The surface that this binder covers is a largely helical face of a DUF4404 domain-containing protein from Gammaproteobacteria, where aliphatic and aromatic side chains lie among polar and charged ones. The binder is an 84-residue miniprotein that meets it with two helices.

Target sequence: MNTQILKNSREVLELILREKHDDIDSNTKLKVENLLNQINAELEGKTSSETTKRDILETFGVLLGVLNKGAKFVETILSILNP

Starting binder sequence: SSEAEKKKAKKAYKHRLRLTKEMVAKMKKFLAAVKAKEAAEEAAQGGLSPSKKTGFKIIRMIVRAAIQLANQEDAPVKKALAAL

Here is the predicted structure of the unmutated complex.
Amino acid sequence: MNTQILKNSREVLELILREKHDDIDSNTKLKVENLLNQINAELEGKTSSETTKRDILETFGVLLGVLNKGAKFVETILSILNP
Amino acid sequence: SSEAEKKKAKKAYKHRLRLTKEMVAKMKKFLAAVKAKEAAEEAAQGGLSPSKKTGFKIIRMIVRAAIQLANQEDAPVKKALAAL
Repeated sequence: MNTQILKNSREVLELILREKHDDIDSNTKLKVENLLNQINAELEGKTSSETTKRDILETFGVLLGVLNKGAKFVETILSILNP
Repeated sequence: SSEAEKKKAKKAYKHRLRLTKEMVAKMKKFLAAVKAKEAAEEAAQGGLSPSKKTGFKIIRMIVRAAIQLANQEDAPVKKALAAL
């Protein structure tokens, strides 16, 4: 996974937790926090997971569905996971 | 036969590349629609609240990151196809 892509994903997830925590349910918040831990561990070189890209895209699909109701983009993101 | 297997693999790789290109095009259209909606709301309301500006920013950042990830997926597929 490209390090810059991991850093960009972290920036988005941190911004959501900081600015939009009240707009997401507890299960989604936990998913974001777990994903942040996974991204940080990979950036620190402690782990390398083949599922990280899938987890990021899946979480992004969920977040778009929650933060932008009526967005049809969720289906497009999830299609990338199952090509 | 080995040639039949190579032909099947080439078709599968080409199909995957086409699907990625279509998904990226859809994501780019969605990004343009988000930008247009942001501009329209800003014009209609004489500006956007900080909370709304942040919301639009987050959506744009998510979509751009997804496009980067989708484009990154093509590199190994293009390499594998070229090896056939």

All structures and binding effects here are computed predictions, not measurements. Each round mutates the running best, and its mutations carry forward only if they improve on it.

Round 1 changes the binder by Ala65Ile, in helix 2, where alanine touches target Phe60. What follows for predicted binding is a large enhancement. Isoleucine keeps Phe60 and reaches target Asn8 and Val12, probably filling space that a methyl group leaves empty. The mutation is kept.

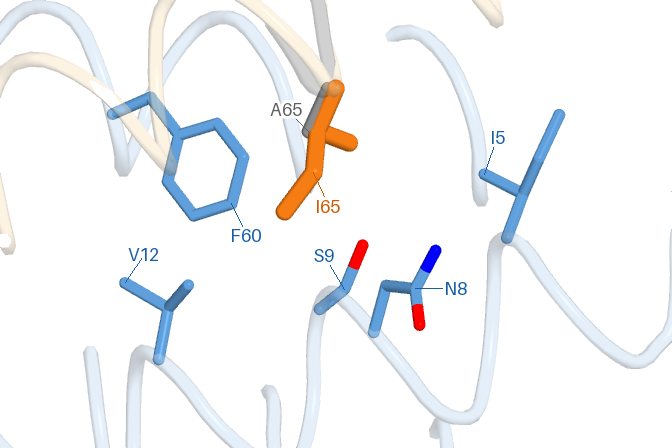
Ala65Ile near target Asn8, Val12 and Phe60, with the old side chain gray, the new one orange and target residues blue. Here and below, any dashes link polar atoms that lie close in one sampled model; the text goes by what most predictions agree on, which may be fewer bonds.

Round 2 tests Met27Leu in helix 1, where methionine rests on target Ile77. The mutation leaves predicted affinity essentially unchanged. Leucine touches target Ile80 as well, but the two nonpolar side chains seem interchangeable here, and Met27 stays.

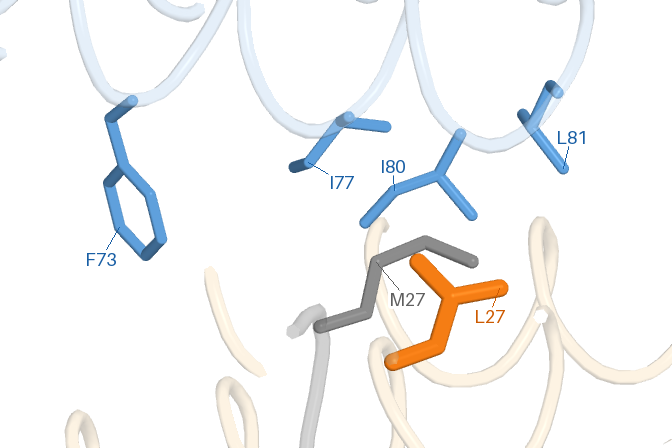
Met27Leu near target Phe73, Ile77 and Ile80.

Round 3 makes Ile58Pro/Ala70Leu in helix 2. Ile58 lies against target Leu15 and Ile16, while Ala70 grazes target Ile80. This binder is a weaker predicted hit than the running best. Pro58 retains both neighbors and Leu70 reaches target Leu57, but binder Ser51 loses its hydrogen bonds to target Lys20. Proline, lacking a backbone amide hydrogen, may distort the helix, although this round cannot separate the mutations.

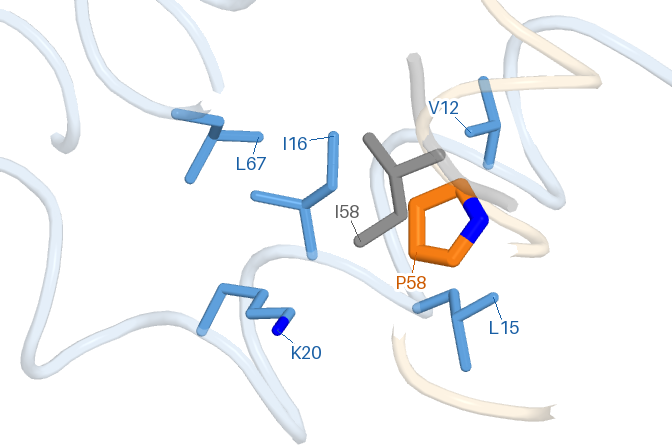
Ile58Pro near target Leu15, Ile16 and Lys20.

Round 4 introduces Gln68Ser, shortening a helix 2 residue that touches target Ile5. With it in place, the binder is predicted to match the running best. Serine still meets Ile5, suggesting that the glutamine amide adds little.

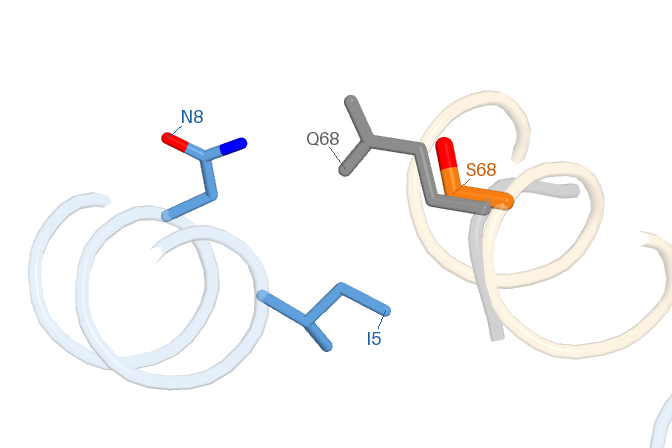
Gln68Ser near target Ile5 and Asn8.

Round 5 makes Met23Arg/Ile65Met. Met23, in helix 1, contacts target Ile80, and Ile65 contacts target Asn8, Val12 and Phe60. The pair leaves the modelled hold on the target far looser. Arg23 lies against target Ile80 and Pro83, while Met65 trades Val12 for target Ser9. A charge on a nonpolar patch, the loss of a compact branched side chain, or both could be responsible.

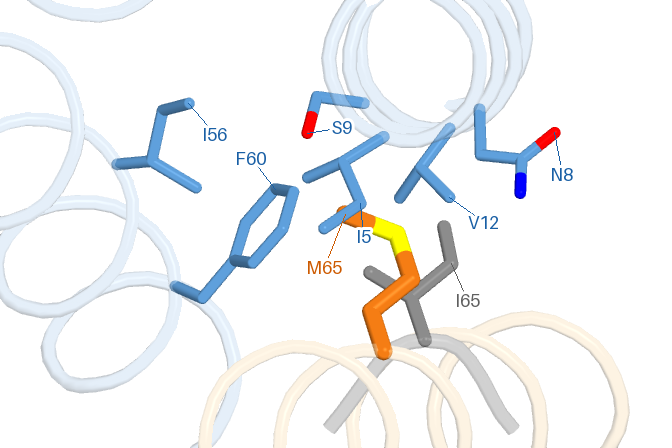
Ile65Met near target Ser9, Val12 and Phe60.

Round 6 changes helix 2 by Ile62Leu/Pro76Glu. Ile62 sits among target Val12, Phe60 and Leu64, and Pro76 has no consistent partner. The predicted result is enhanced binding. Leu62 adds target Ile16 and Leu63, and Glu76 forms a salt bridge with target Lys53. Fuller packing, charge pairing and removal of a helical proline may each contribute. Both mutations are kept.

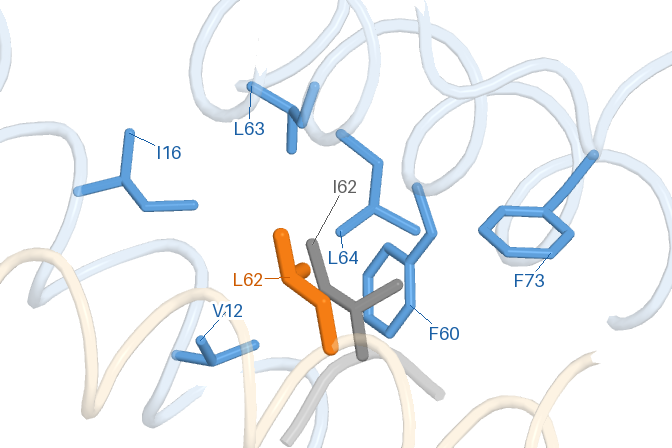
Ile62Leu among target Val12, Ile16, Phe60, Leu63 and Leu64.

Round 7 tries Leu62Val/Gln68Arg, altering the leucine in that nonpolar cluster and the glutamine on target Ile5. The mutations compromise predicted affinity. Arg68 still touches Ile5, but Val62 falls short of target Ile16 and Leu63, and binder Val63 and Ile65 also lose contacts. Valine plausibly underfills the site, though arginine may share the blame.

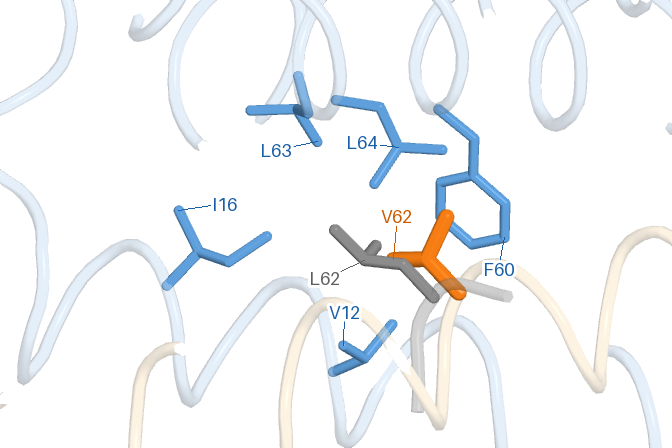
Leu62Val near target Ile16, Phe60 and Leu63.

Round 8 makes Gln68Ile/Ala70Leu. Gln68 touches target Ile5, while Ala70 has no lasting contact. This binder is a stronger predicted hit and becomes the running best. Ile68 offers Ile5 a nonpolar partner, and Leu70 meets target Leu57. Elsewhere, binder Arg16 gains a hydrogen bond to the backbone of target Ile80, while binder Ser51 loses its bonds to target Lys20. Burial of more nonpolar surface is the likely benefit. Since Ala70Leu also appears in round 3, suspicion there falls more heavily on proline.

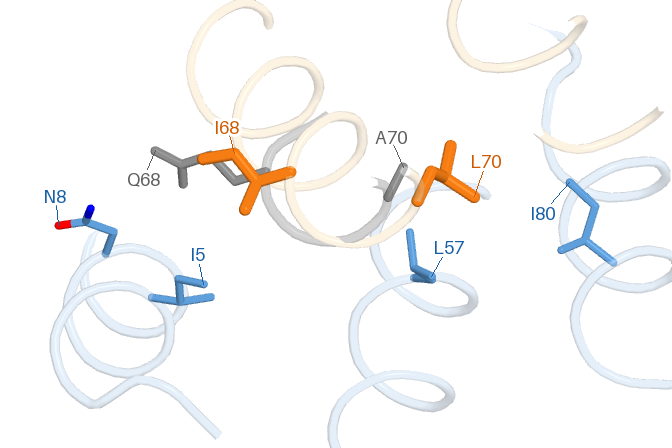
Gln68Ile/Ala70Leu near target Ile5 and Leu57.

Round 9 tests Val63Leu/Ala66Met in helix 2. Val63 rests on target Leu64, and Ala66 brushes target Leu57. With both in place, the binder matches the running best in predicted binding. Leu63 keeps the same partner, while Met66 spreads across target Leu57, Phe60, Leu64 and Ile77. The contacts do not explain why this brings no gain.

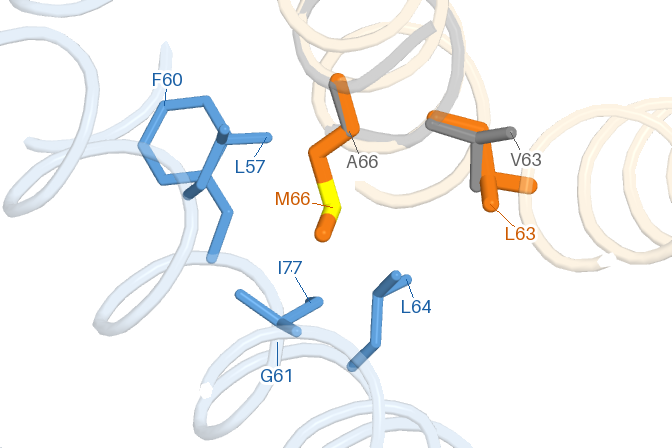
Val63Leu/Ala66Met near target Leu57, Phe60, Leu64 and Ile77.

Round 10 makes Met27Leu/Phe30Arg in helix 1. Both original residues now touch target Phe73, and Phe30 also meets target Asn68 and Ala71. The pair leaves the modelled hold about as it was. Both replacements stay on Phe73, and Arg30 hydrogen bonds to Asn68 and the backbone of target Gly70. These bonds may merely repay the cost of drawing polar groups away from water.

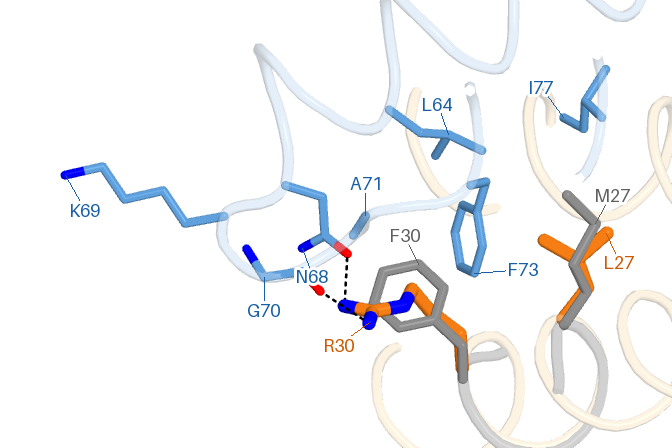
Met27Leu/Phe30Arg near target Asn68, Gly70 and Phe73.

Round 11 changes helix 2 by Ser51Gln, where serine now only skims target Lys20. No net effect on binding is predicted. Glutamine makes equally marginal contact, so its extra length apparently finds no use.

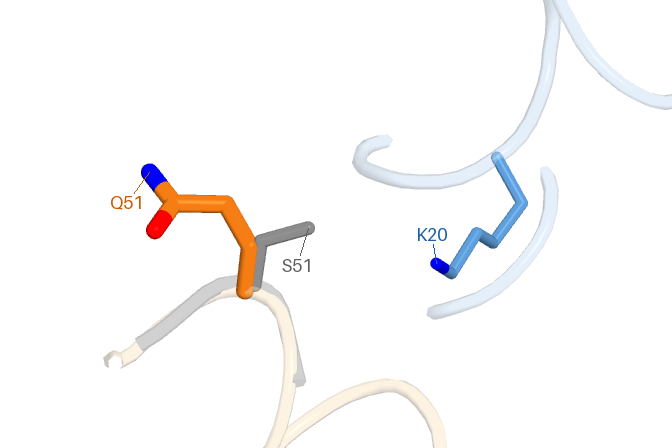
Ser51Gln near target Lys20.

Round 12 introduces Met27Gln/Leu70Tyr, replacing residues that lean on target Phe73 and Leu57, respectively. The mutations compromise computed affinity. Gln27 shifts to target Ile80, Tyr70 remains on Leu57, and binder Arg16 and Leu19 lose their contacts with Ile80. Added polarity at either site, or the bulk of tyrosine, may unsettle helix 1.

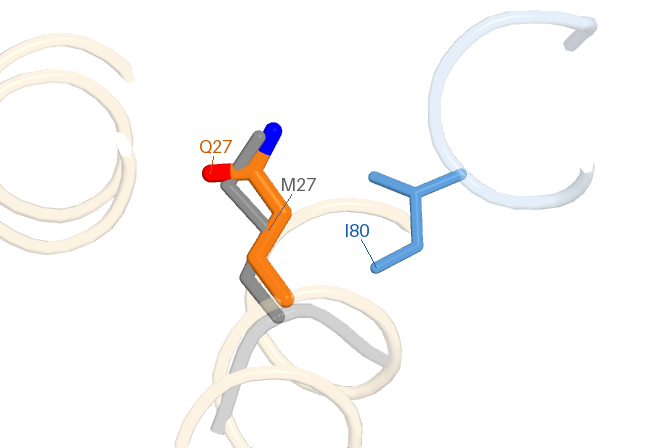
Met27Gln near target Ile80, with the old binder laid onto the new pose.

Round 13 makes Met23Leu/Val63Tyr. Met23 now touches target Phe73, Thr76 and Ile80, and Val63 touches target Leu64. This binder is a stronger predicted hit than the running best. Leu23 adds target Ile77, while Tyr63 spans target Leu64 and Phe73 and hydrogen bonds to target Asn68. Leucine may fit its patch more closely, and tyrosine may suit a boundary between nonpolar and polar surface. Both are kept, with their shares unresolved.

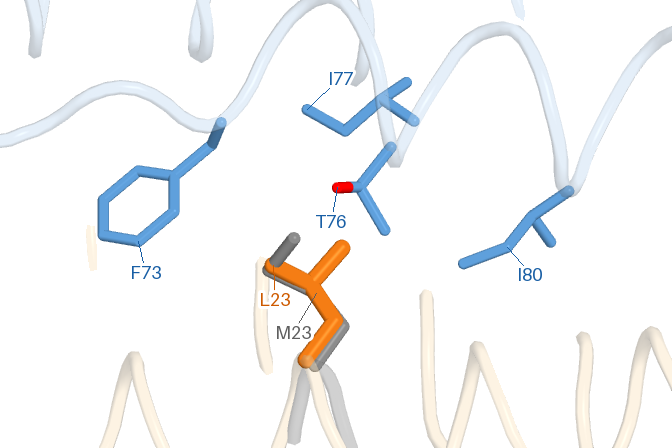
Met23Leu near target Phe73, Thr76, Ile77 and Ile80.

Round 14 tests Leu70Lys at the contact with target Leu57. With it in place, the binder is predicted to underperform the running best by a wide margin. Lysine touches target Leu57 and Leu81, and binder Arg16 and Leu19 again part from target Ile80. The likely penalty is a charge held among nonpolar side chains, which cannot replace the water around it.

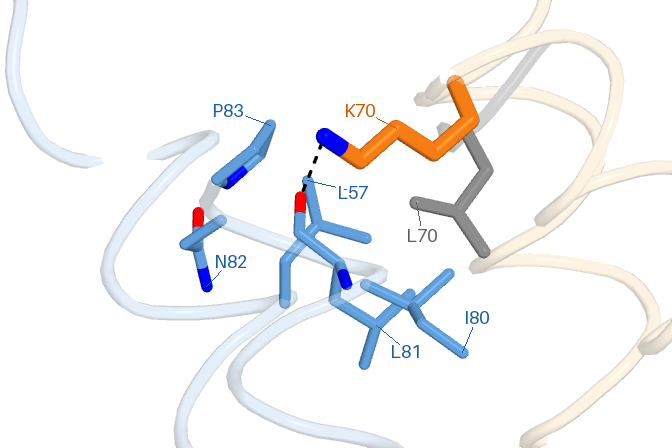
Leu70Lys near target Leu57, Ile80 and Leu81.

Round 15 makes Arg16Leu/Ile59Arg. Arg16, in helix 1, bonds to the target Ile80 backbone and touches target Pro83. Ile59, in helix 2, meets target Leu67 and Asn68. The pair leaves the predicted hold much as it was. Leu16 rests against Ile80 and Pro83 without the hydrogen bond, and Arg59 keeps only Asn68. These positions may be tolerant, or the effects may cancel.

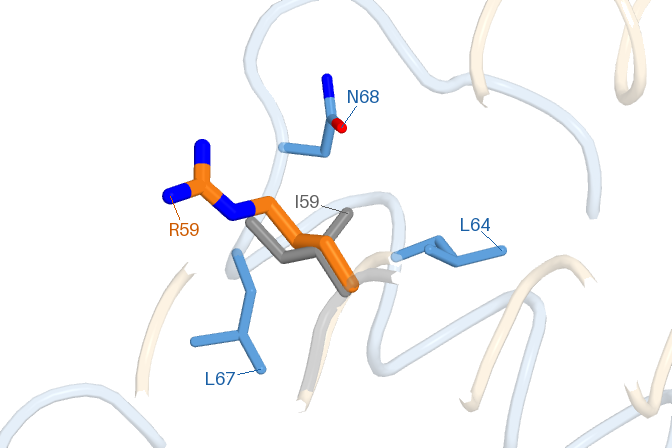
Ile59Arg near target Leu64, Leu67 and Asn68.

Round 16 changes the binder by Ile59Leu/Ile65Leu. Ile59 touches target Leu67 and Asn68, and Ile65 now touches target Asn8 and Phe60. What follows for predicted binding is no net change. Each leucine keeps the same partners, suggesting that either isomer serves.

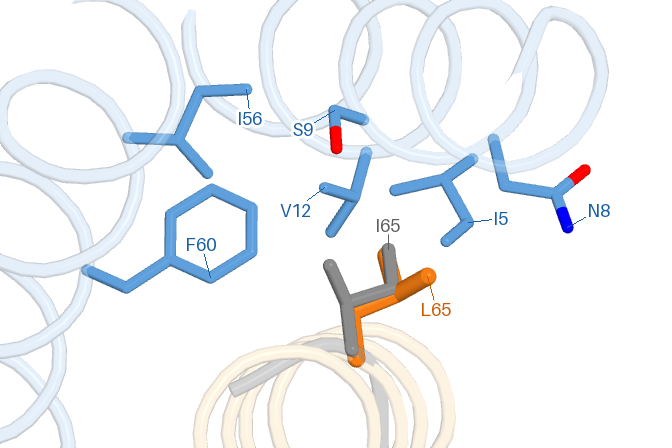
Ile65Leu near target Asn8, Val12 and Phe60.

The best design overall comes from round 13. It carries Met23Leu/Ile62Leu/Val63Tyr/Ala65Ile/Gln68Ile/Ala70Leu/Pro76Glu and is predicted to bind far better than the start.

Final binder sequence: SSEAEKKKAKKAYKHRLRLTKELVAKMKKFLAAVKAKEAAEEAAQGGLSPSKKTGFKIIRMLYRIAIILLNQEDAEVKKALAAL

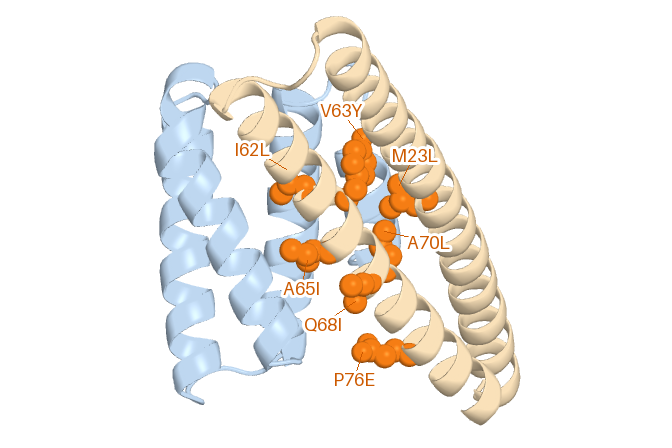
The final complex, with the target pale blue, the binder pale orange and side chains that differ from the start as orange spheres.

Against this target, the predictions favor a helix 2 face of well-fitted nonpolar side chains. The clearest gain comes from isoleucine at binder position 65, against target Phe60, where leucine also appears to serve. Paired mutations support leucine at 62 reaching target Ile16 and Leu63, isoleucine at 68 on target Ile5, and leucine at 70 on target Leu57. They also support leucine at 23 in helix 1 and tyrosine at 63, both against target Phe73, and glutamate at 76 opposite target Lys53.

The predictions disfavor lysine at binder position 70 most clearly. Arginine at 23, proline at 58, valine at 62, methionine at 65, arginine at 68, glutamine at 27 and tyrosine at 70 are suspect as members of poorer pairs. Extra contacts alone, as at binder positions 30 and 66, need not improve predicted binding, so the better guide is how well a side chain's shape and polarity suit the patch beneath it.